# Working through a minibinder for a DUF2442 protein

The target, a bacterial DUF2442 domain-containing protein: MVEVNKAKYLGDYVINLSFNNGRSGNVNLEESLFNDKRAAFAVLRDKSEFSKFKVEHSTLVWGDEFELAAEYLFFLAFKDDPELQDQFKAWGYVA

The starting minibinder, 83 residues long: SEAIKEFPEYYHLNPEELLENFLRKLKESEELRKAFADVVKKSKEVKEKAKKGELSKKEKREKLREIKRAFFEKYQEYNAKQQ

Folding the sequences together gives this model.
Amino acid sequence: MVEVNKAKYLGDYVINLSFNNGRSGNVNLEESLFNDKRAAFAVLRDKSEFSKFKVEHSTLVWGDEFELAAEYLFFLAFKDDPELQDQFKAWGYVA
Amino acid sequence: SEAIKEFPEYYHLNPEELLENFLRKLKESEELRKAFADVVKKSKEVKEKAKKGELSKKEKREKLREIKRAFFEKYQEYNAKQQ
Repeated sequence: MVEVNKAKYLGDYVINLSFNNGRSGNVNLEESLFNDKRAAFAVLRDKSEFSKFKVEHSTLVWGDEFELAAEYLFFLAFKDDPELQDQFKAWGYVA
Repeated sequence: SEAIKEFPEYYHLNPEELLENFLRKLKESEELRKAFADVVKKSKEVKEKAKKGELSKKEKREKLREIKRAFFEKYQEYNAKQQ
């Protein structure tokens, strides 16, 4: 099971994440935040609100109840890695 | 799609592109539709209990997370069958 161990804010909508499998990488959430029309994402388009993330439940959490799946964050960080494509297909992130 | 609109805080694998693909899979699979409807029902029950003070804040979050993880596992199983 993929888990986020550490998170470091790099500015804008970019966070460096360390995962339980020893990989680390940068996730840029700008596209996710601006292309998703659900109201929960609108608040996070404000960078001051975006920067208030924390690591809880082995993933990124904002406020009381908004979180992203650790699998989705892992996908965003490593989406071009040819060794991981079968995993991403099973998670439903790739056709 | 109506179920997702009532359950946005639990849908942690759904950027817009993935949401459209997810909704298509719900149209294709009665099994997934039933599993997702169960997620929505159980999550509503947890929220009602917490609103009545029958669950702590921590208990509410843990139960909702368990419900989401259980669905994600079924979703992965469905996707594996399609490969």

The target's site includes an acidic patch (E56, D64, E65, E67) beside H57, a loop bearing R38, and a largely aromatic region (Y72, A90, W91, Y93).

Nothing here comes from an experiment: all structures and effects on binding are computed. Each round alters the template, the best design so far. Residues are the binder's unless assigned to the target.

## Round 1

Problem: Loop residue H12 rests on target L68, while A35 and E62 have no lasting target contact. What is the verdict on H12N+A35G+E62L?

Solution: Favorable, with much stronger predicted binding. This becomes the template. N12 packs against target Y72 and L62 against target H57. E9 gains contact with target R38 and Y10 hydrogen-bonds to target E67, though R69 loses its salt bridge to target E71. Better seating of helix 1 may help, but no substitution can be credited alone.

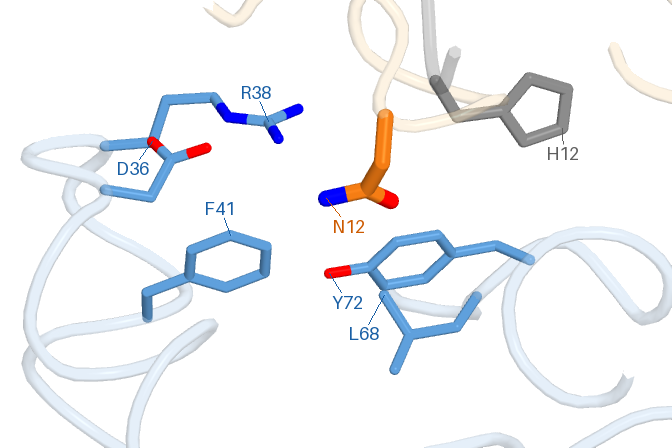
H12N near target L68 and Y72, with the old binder laid onto the new pose (old side chain gray, new orange, target residues blue). Dashes in these pictures mark polar contacts in a single prediction; the text follows the consensus of the predictions, so the two can differ.

## Round 2

Problem: In helix 4, R61 forms salt bridges with target E56 and E67, and F72 lies against target E71 and W91. Terminal Q83 hydrogen-bonds to target D86's backbone. Should R61L+F72A+Q83G bind worse than the template?

Solution: Yes, far worse by prediction. No reliable pose emerges, plausibly because charge pairing and aromatic packing disappear together.

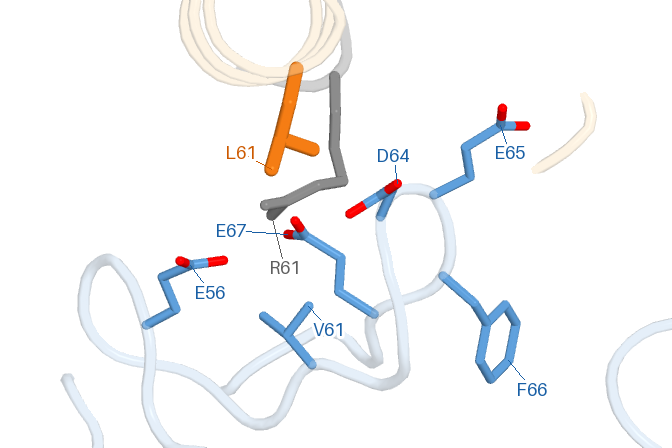
R61L overlaid on the template's pose, near target E56 and E67.

## Round 3

Problem: L18 in helix 2 grazes target G92 and Y93, and R61 engages the acidic patch. Does L18P+R61Q bind better or worse?

Solution: Worse; predicted binding drops sharply, leaving the pose uncertain. Glutamine cannot form salt bridges, and proline may disrupt helix 2.

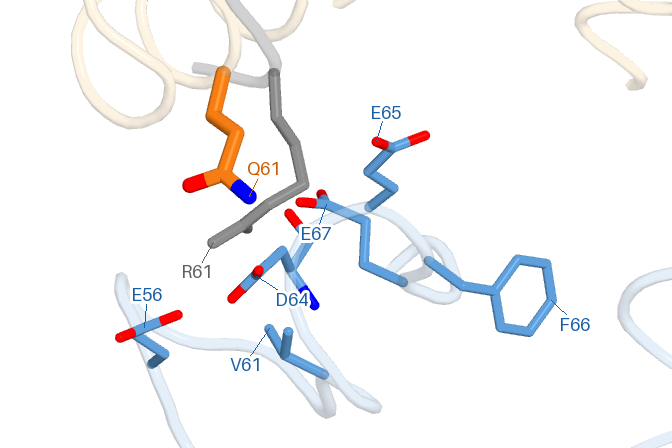
R61Q overlaid on the template's pose, near target E56, D64 and E67.

## Round 4

Problem: Loop residue L13 contacts target G92 and Y93, E73 in helix 4 touches target M1, and Q83 bonds to target D86. Is L13F+E73L+Q83Y a weaker or stronger partner?

Solution: Weaker, the prediction says. F13 keeps only target Y93, L73 still touches target M1, and Y83 leans on target K89. The lost terminal hydrogen bond or a poorer loop fit could be responsible.

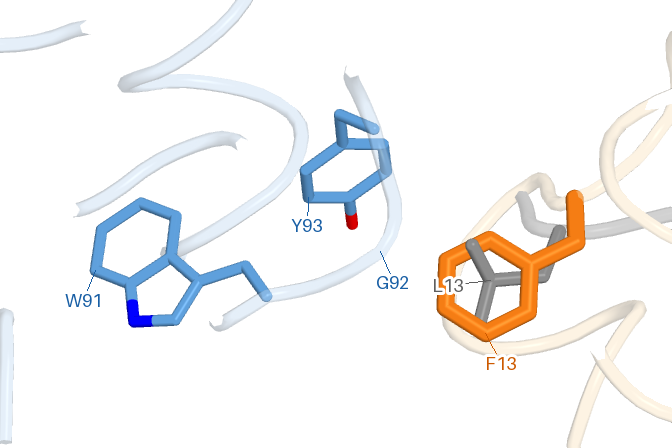
L13F beside target W91, G92 and Y93.

## Round 5

Problem: L13 sits against target G92 and Y93. In helix 4, Q76 hydrogen-bonds to target W91, and N79 to target A90's backbone. After L13Q+Q76E+N79S, is binding more or less avid?

Solution: Far less avid, as modelled, with no dependable pose. All three alter contacts along one short target segment, which may suit neither an added charge nor serine's shorter reach.

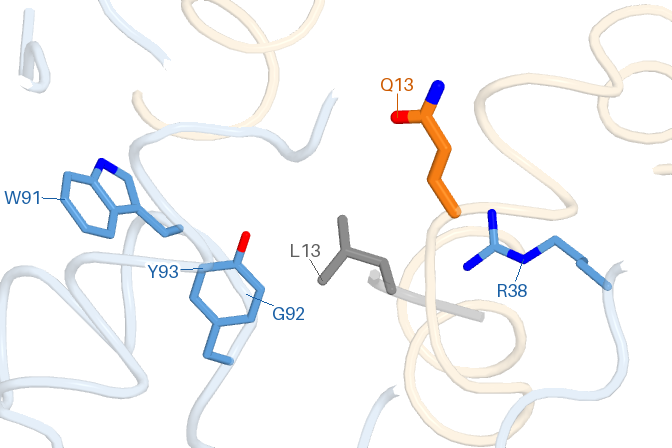
L13Q overlaid on the template's pose, near target G92 and Y93.

## Round 6

Problem: F72 and Q76 both press against target W91. Is F72M+Q76H likely to gain or lose affinity?

Solution: A large loss is predicted, and the binder cannot be placed reliably. The target tryptophan may need the flat phenyl ring, the glutamine amide, or both.

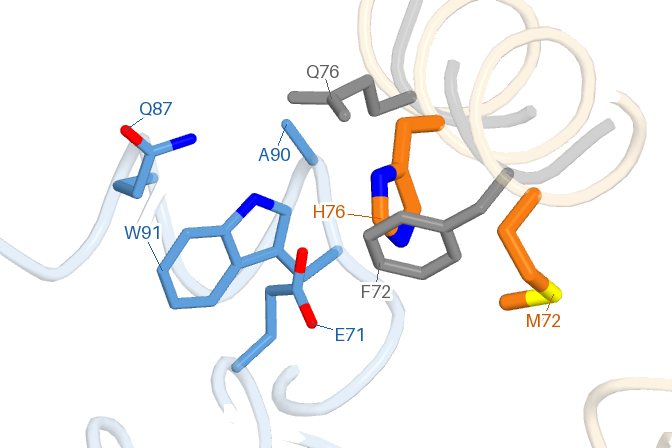
F72M and Q76H beside target E71, A90 and W91.

## Round 7

Problem: R65 in helix 4 bonds to target H57's backbone and pairs with target E67, while F72 covers target E71 and W91. What is the verdict on R65H+F72H?

Solution: Unfavorable, with much weaker predicted binding. H65 and H72 hydrogen-bond to target E67 and E71 respectively, but the pose shifts and Y10 loses its hydrogen bond. The new bonds apparently cannot repay the lost packing and salt bridge.

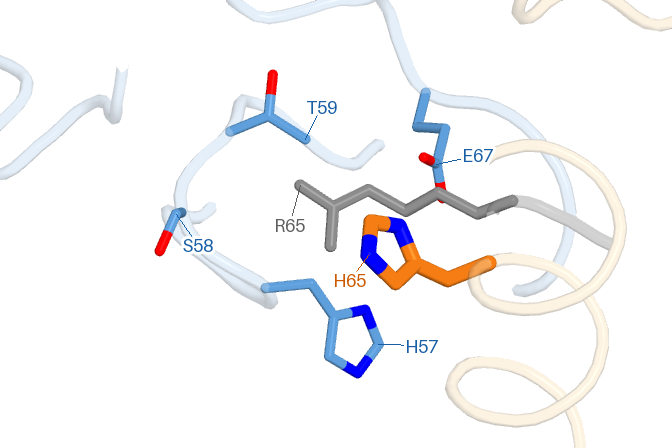
R65H beside target H57 and E67.

## Round 8

Problem: In helix 1, E9 makes a backbone hydrogen bond with target R38, and Y10 bonds to target E67. Q83 bonds to target D86. Should E9K+Y10F+Q83R bind worse than the template?

Solution: Yes, it is expected to bind far worse. K9 keeps the old contacts, F10 packs without hydrogen bonding, and R83 only brushes target K89. The missing hydroxyl may matter, as may positive charges near target R38 and K89.

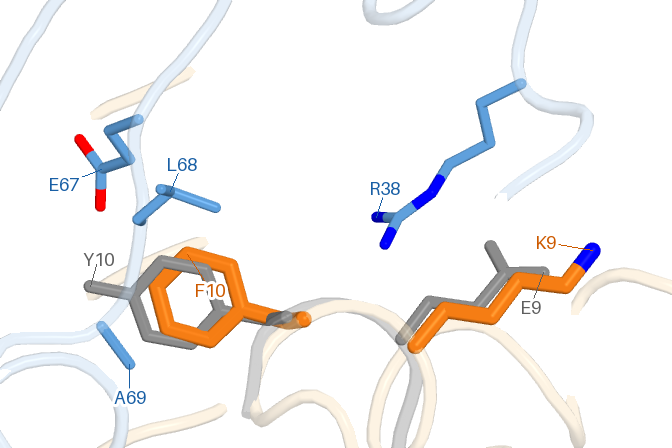
E9K and Y10F beside target R38, E67 and A69.

## Round 9

Problem: Y10 lies across target E67 and A69, and K58 in helix 4 pairs with target E56. Does Y10K+K58H bind better or worse?

Solution: Much worse by prediction, with no trustworthy pose. Lysine probably cannot replace tyrosine's ring and hydroxyl, and mostly neutral histidine is a poor salt-bridge partner.

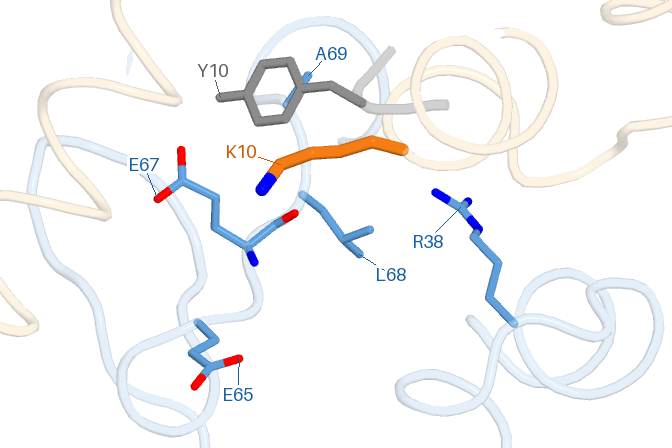
Y10K beside target E67 and A69.

## Round 10

Problem: Loop residue P15 has no stable target contact, and L18 skims target G92 and Y93. Is P15T+L18Q a weaker or stronger partner?

Solution: Stronger, as computed, and it becomes the template. Q18 hydrogen-bonds to target Y93's backbone, while T15 stays unengaged. R61 gains contact with target F66, and Q76 leaves target A90. Turning a marginal contact into a hydrogen bond may help, as may freeing the loop from proline.

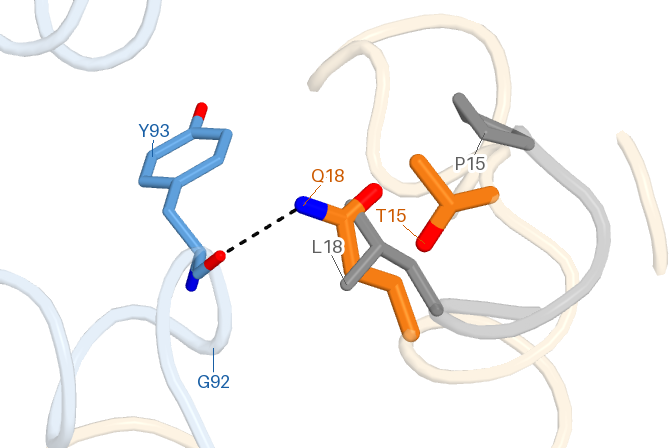
P15T and L18Q with target G92 and Y93.

## Round 11

Problem: Loop residue N14 grazes target D36, and K57 in helix 4 forms a salt bridge with target E65. After N14D+K57P, is binding more or less avid?

Solution: Far less avid, the prediction suggests. D14 and R69 gain salt bridges to target R38 and E71 respectively, while P57 merely touches target E65. These contacts do not explain so large a drop, though proline might disturb the helix's start.

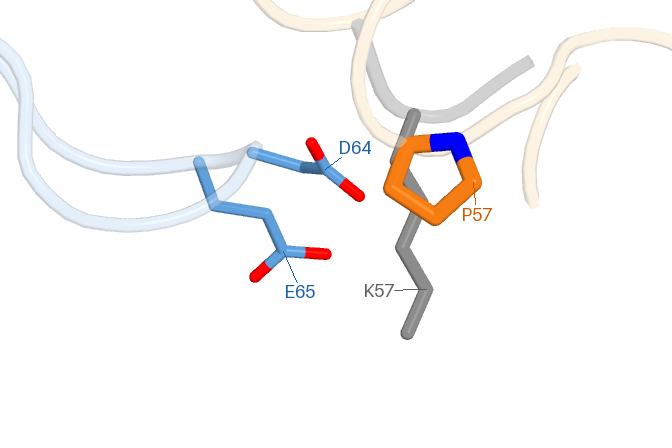
K57P beside target D64 and E65.

## Round 12

Problem: K57 and R61 pair with the acidic patch, and L62 rests on target H57. Is K57H+R61N+L62Y likely to gain or lose affinity?

Solution: It is predicted to lose heavily. Binder H57 hydrogen-bonds to target E65, N61 scarcely reaches the patch, and Y62 finds no steady partner. Lost salt bridges, including K58's, are the likely cause.

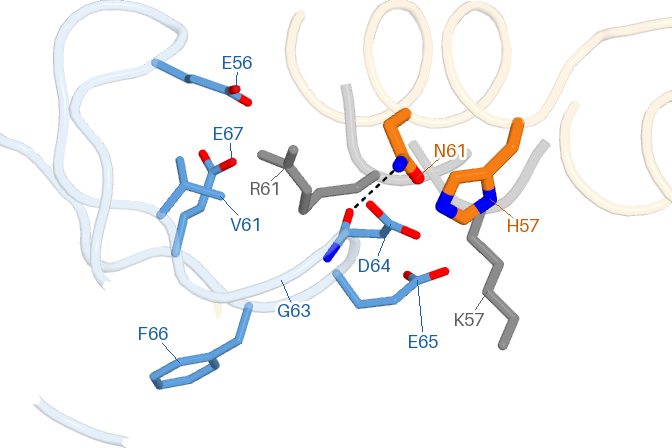
K57H and R61N near target E56, D64, E65 and E67.

## Round 13

Problem: Loop residue S56 has no regular target partner, and L62 touches target H57. What is the verdict on S56T+L62K?

Solution: Indifferent, with no real change predicted, so the template stays. Neither new residue holds a target contact, and R69 replaces R65 in bonding to target H57's backbone. Leucine's packing seems dispensable.

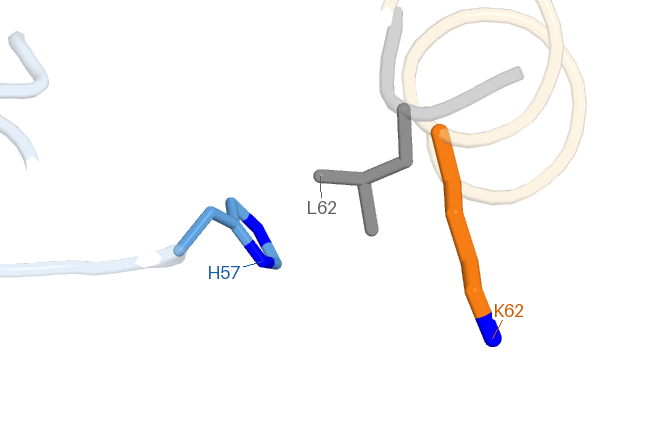
L62K with target H57.

## Round 14

Problem: E9 contacts target R38, and K57 pairs with target E65. Should E9L+K57Q bind worse than the template?

Solution: No, predicted binding is about the same, and the template stays. L9 preserves the backbone bond and packing with target R38, while Q57 touches target E65 without a salt bridge. Neither original charge appears essential.

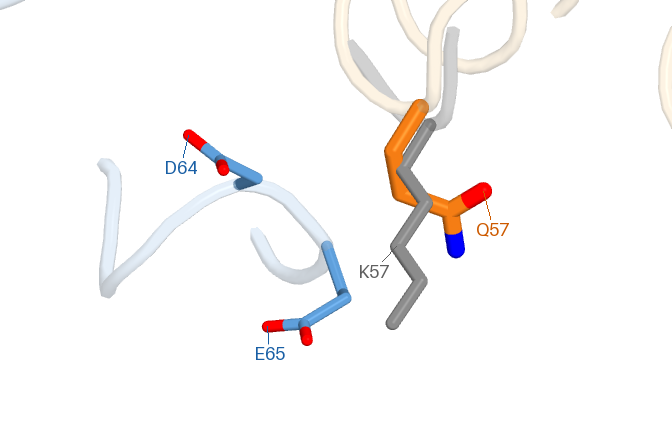
K57Q beside target D64 and E65.

## Round 15

Problem: E9 meets target R38, while R65 holds target H57 and E67. Does E9Y+R65N bind better or worse?

Solution: Neither, by prediction, so the template is retained. Y9 keeps its hold on target R38, and N65 hydrogen-bonds to target E67. A neutral polar contact may suffice at 65, even with R61 losing its bridge to target E56.

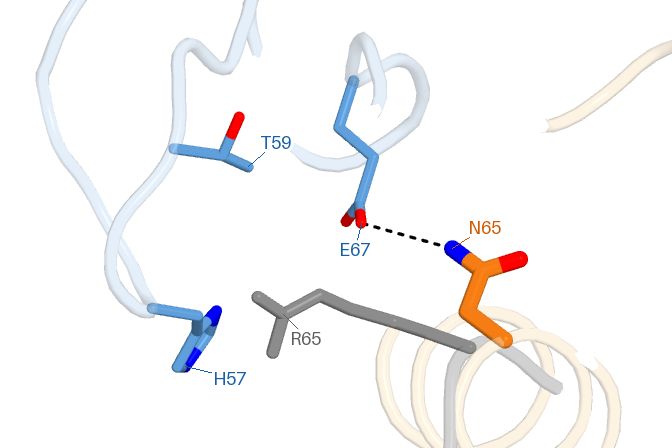
R65N beside target H57 and E67.

## Round 16

Problem: K57 and R61 face the acidic patch, and R69 in helix 4 touches target M1. Is K57M+R61D+R69Q a weaker or stronger partner?

Solution: Far weaker, as modelled, with no convincing pose. Positive charge is stripped away, and the target's carboxylates probably repel D61.

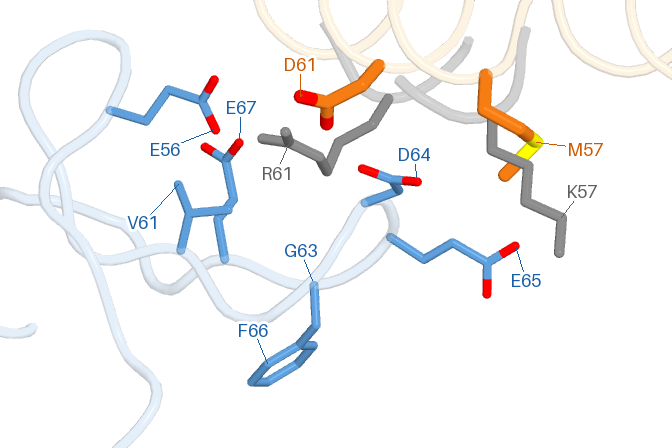
K57M and R61D overlaid on the template's pose, near target E56, E65 and E67.

## Round 17

Problem: R61 bridges target E56 and E67, and N79 bonds to target A90's backbone. After R61Y+N79M, is binding more or less avid?

Solution: Predicted binding is much less avid, and the pose is unresolved. Tyrosine lacks the charge and methionine the amide, which may loosen both ends of helix 4.

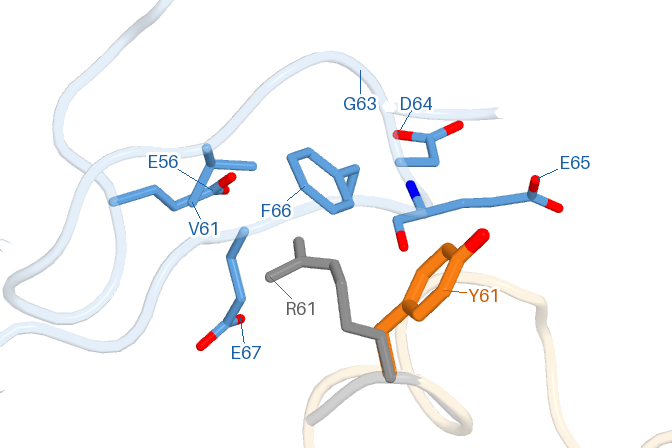
R61Y overlaid on the template's pose, near target E56 and E67.

## Round 18

Problem: E9 contacts target R38, and Q76 rests on target W91. Is E9Q+Q76Y likely to gain or lose affinity?

Solution: A steep loss is expected. Y76 still meets target W91, but the pose shifts, Q9 hardly reaches the target, and Y10 and Y11 lose hydrogen bonds. Since position 9 accepts leucine and tyrosine in earlier rounds, bulk at 76 is the likelier cause.

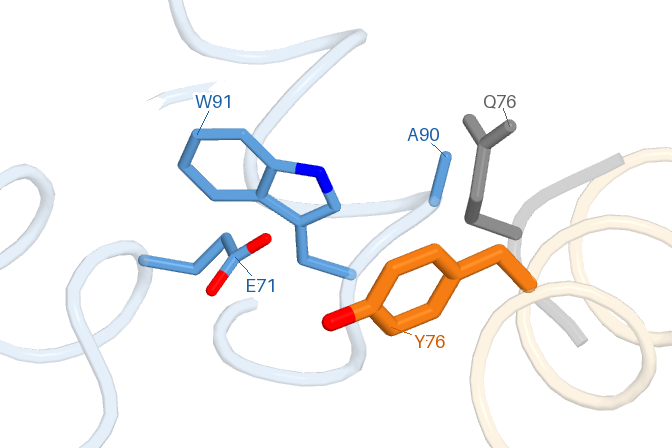
Q76Y beside target E71, A90 and W91.

## What the target favors

The best design comes from round 10 and carries H12N+P15T+L18Q+A35G+E62L. It is predicted to bind far better than the start, with a confidently modelled interface.

Its sequence: SEAIKEFPEYYNLNTEEQLENFLRKLKESEELRKGFADVVKKSKEVKEKAKKGELSKKEKRLKLREIKRAFFEKYQEYNAKQQ

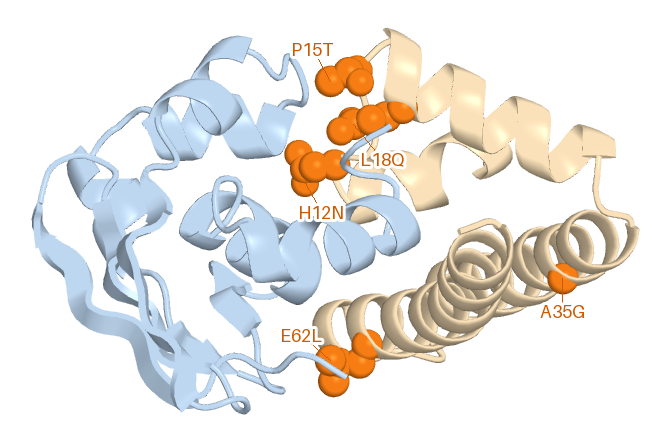
The final complex, target pale blue and binder pale orange, with side chains that differ from the start as orange spheres.

Substitutions always come in groups here, so lessons about single positions are inferences. At the acidic patch, the predictions favor a long, positive arginine at 61, reaching target E56, E67 and the backbone of target D64. Every variant replacing it fares far worse. Farther along helix 4, they favor aromatic F72 and the amides Q76 and N79 against target W91 and A90, and perhaps Q83's bond to target D86.

Near the binder's other end, they favor Y10's ring and hydroxyl at target E67, small polar N12 at target Y72, and aliphatic L13 with hydrogen-bonding Q18 at target Y93. Positions 9, 57, 62 and 65 tolerate some changes.

The predictions argue against shortening or neutralizing R61, replacing the rings at 10 and 72, enlarging Q76, and introducing proline at 18 or 57. Extra salt bridges alone do not ensure better predicted binding.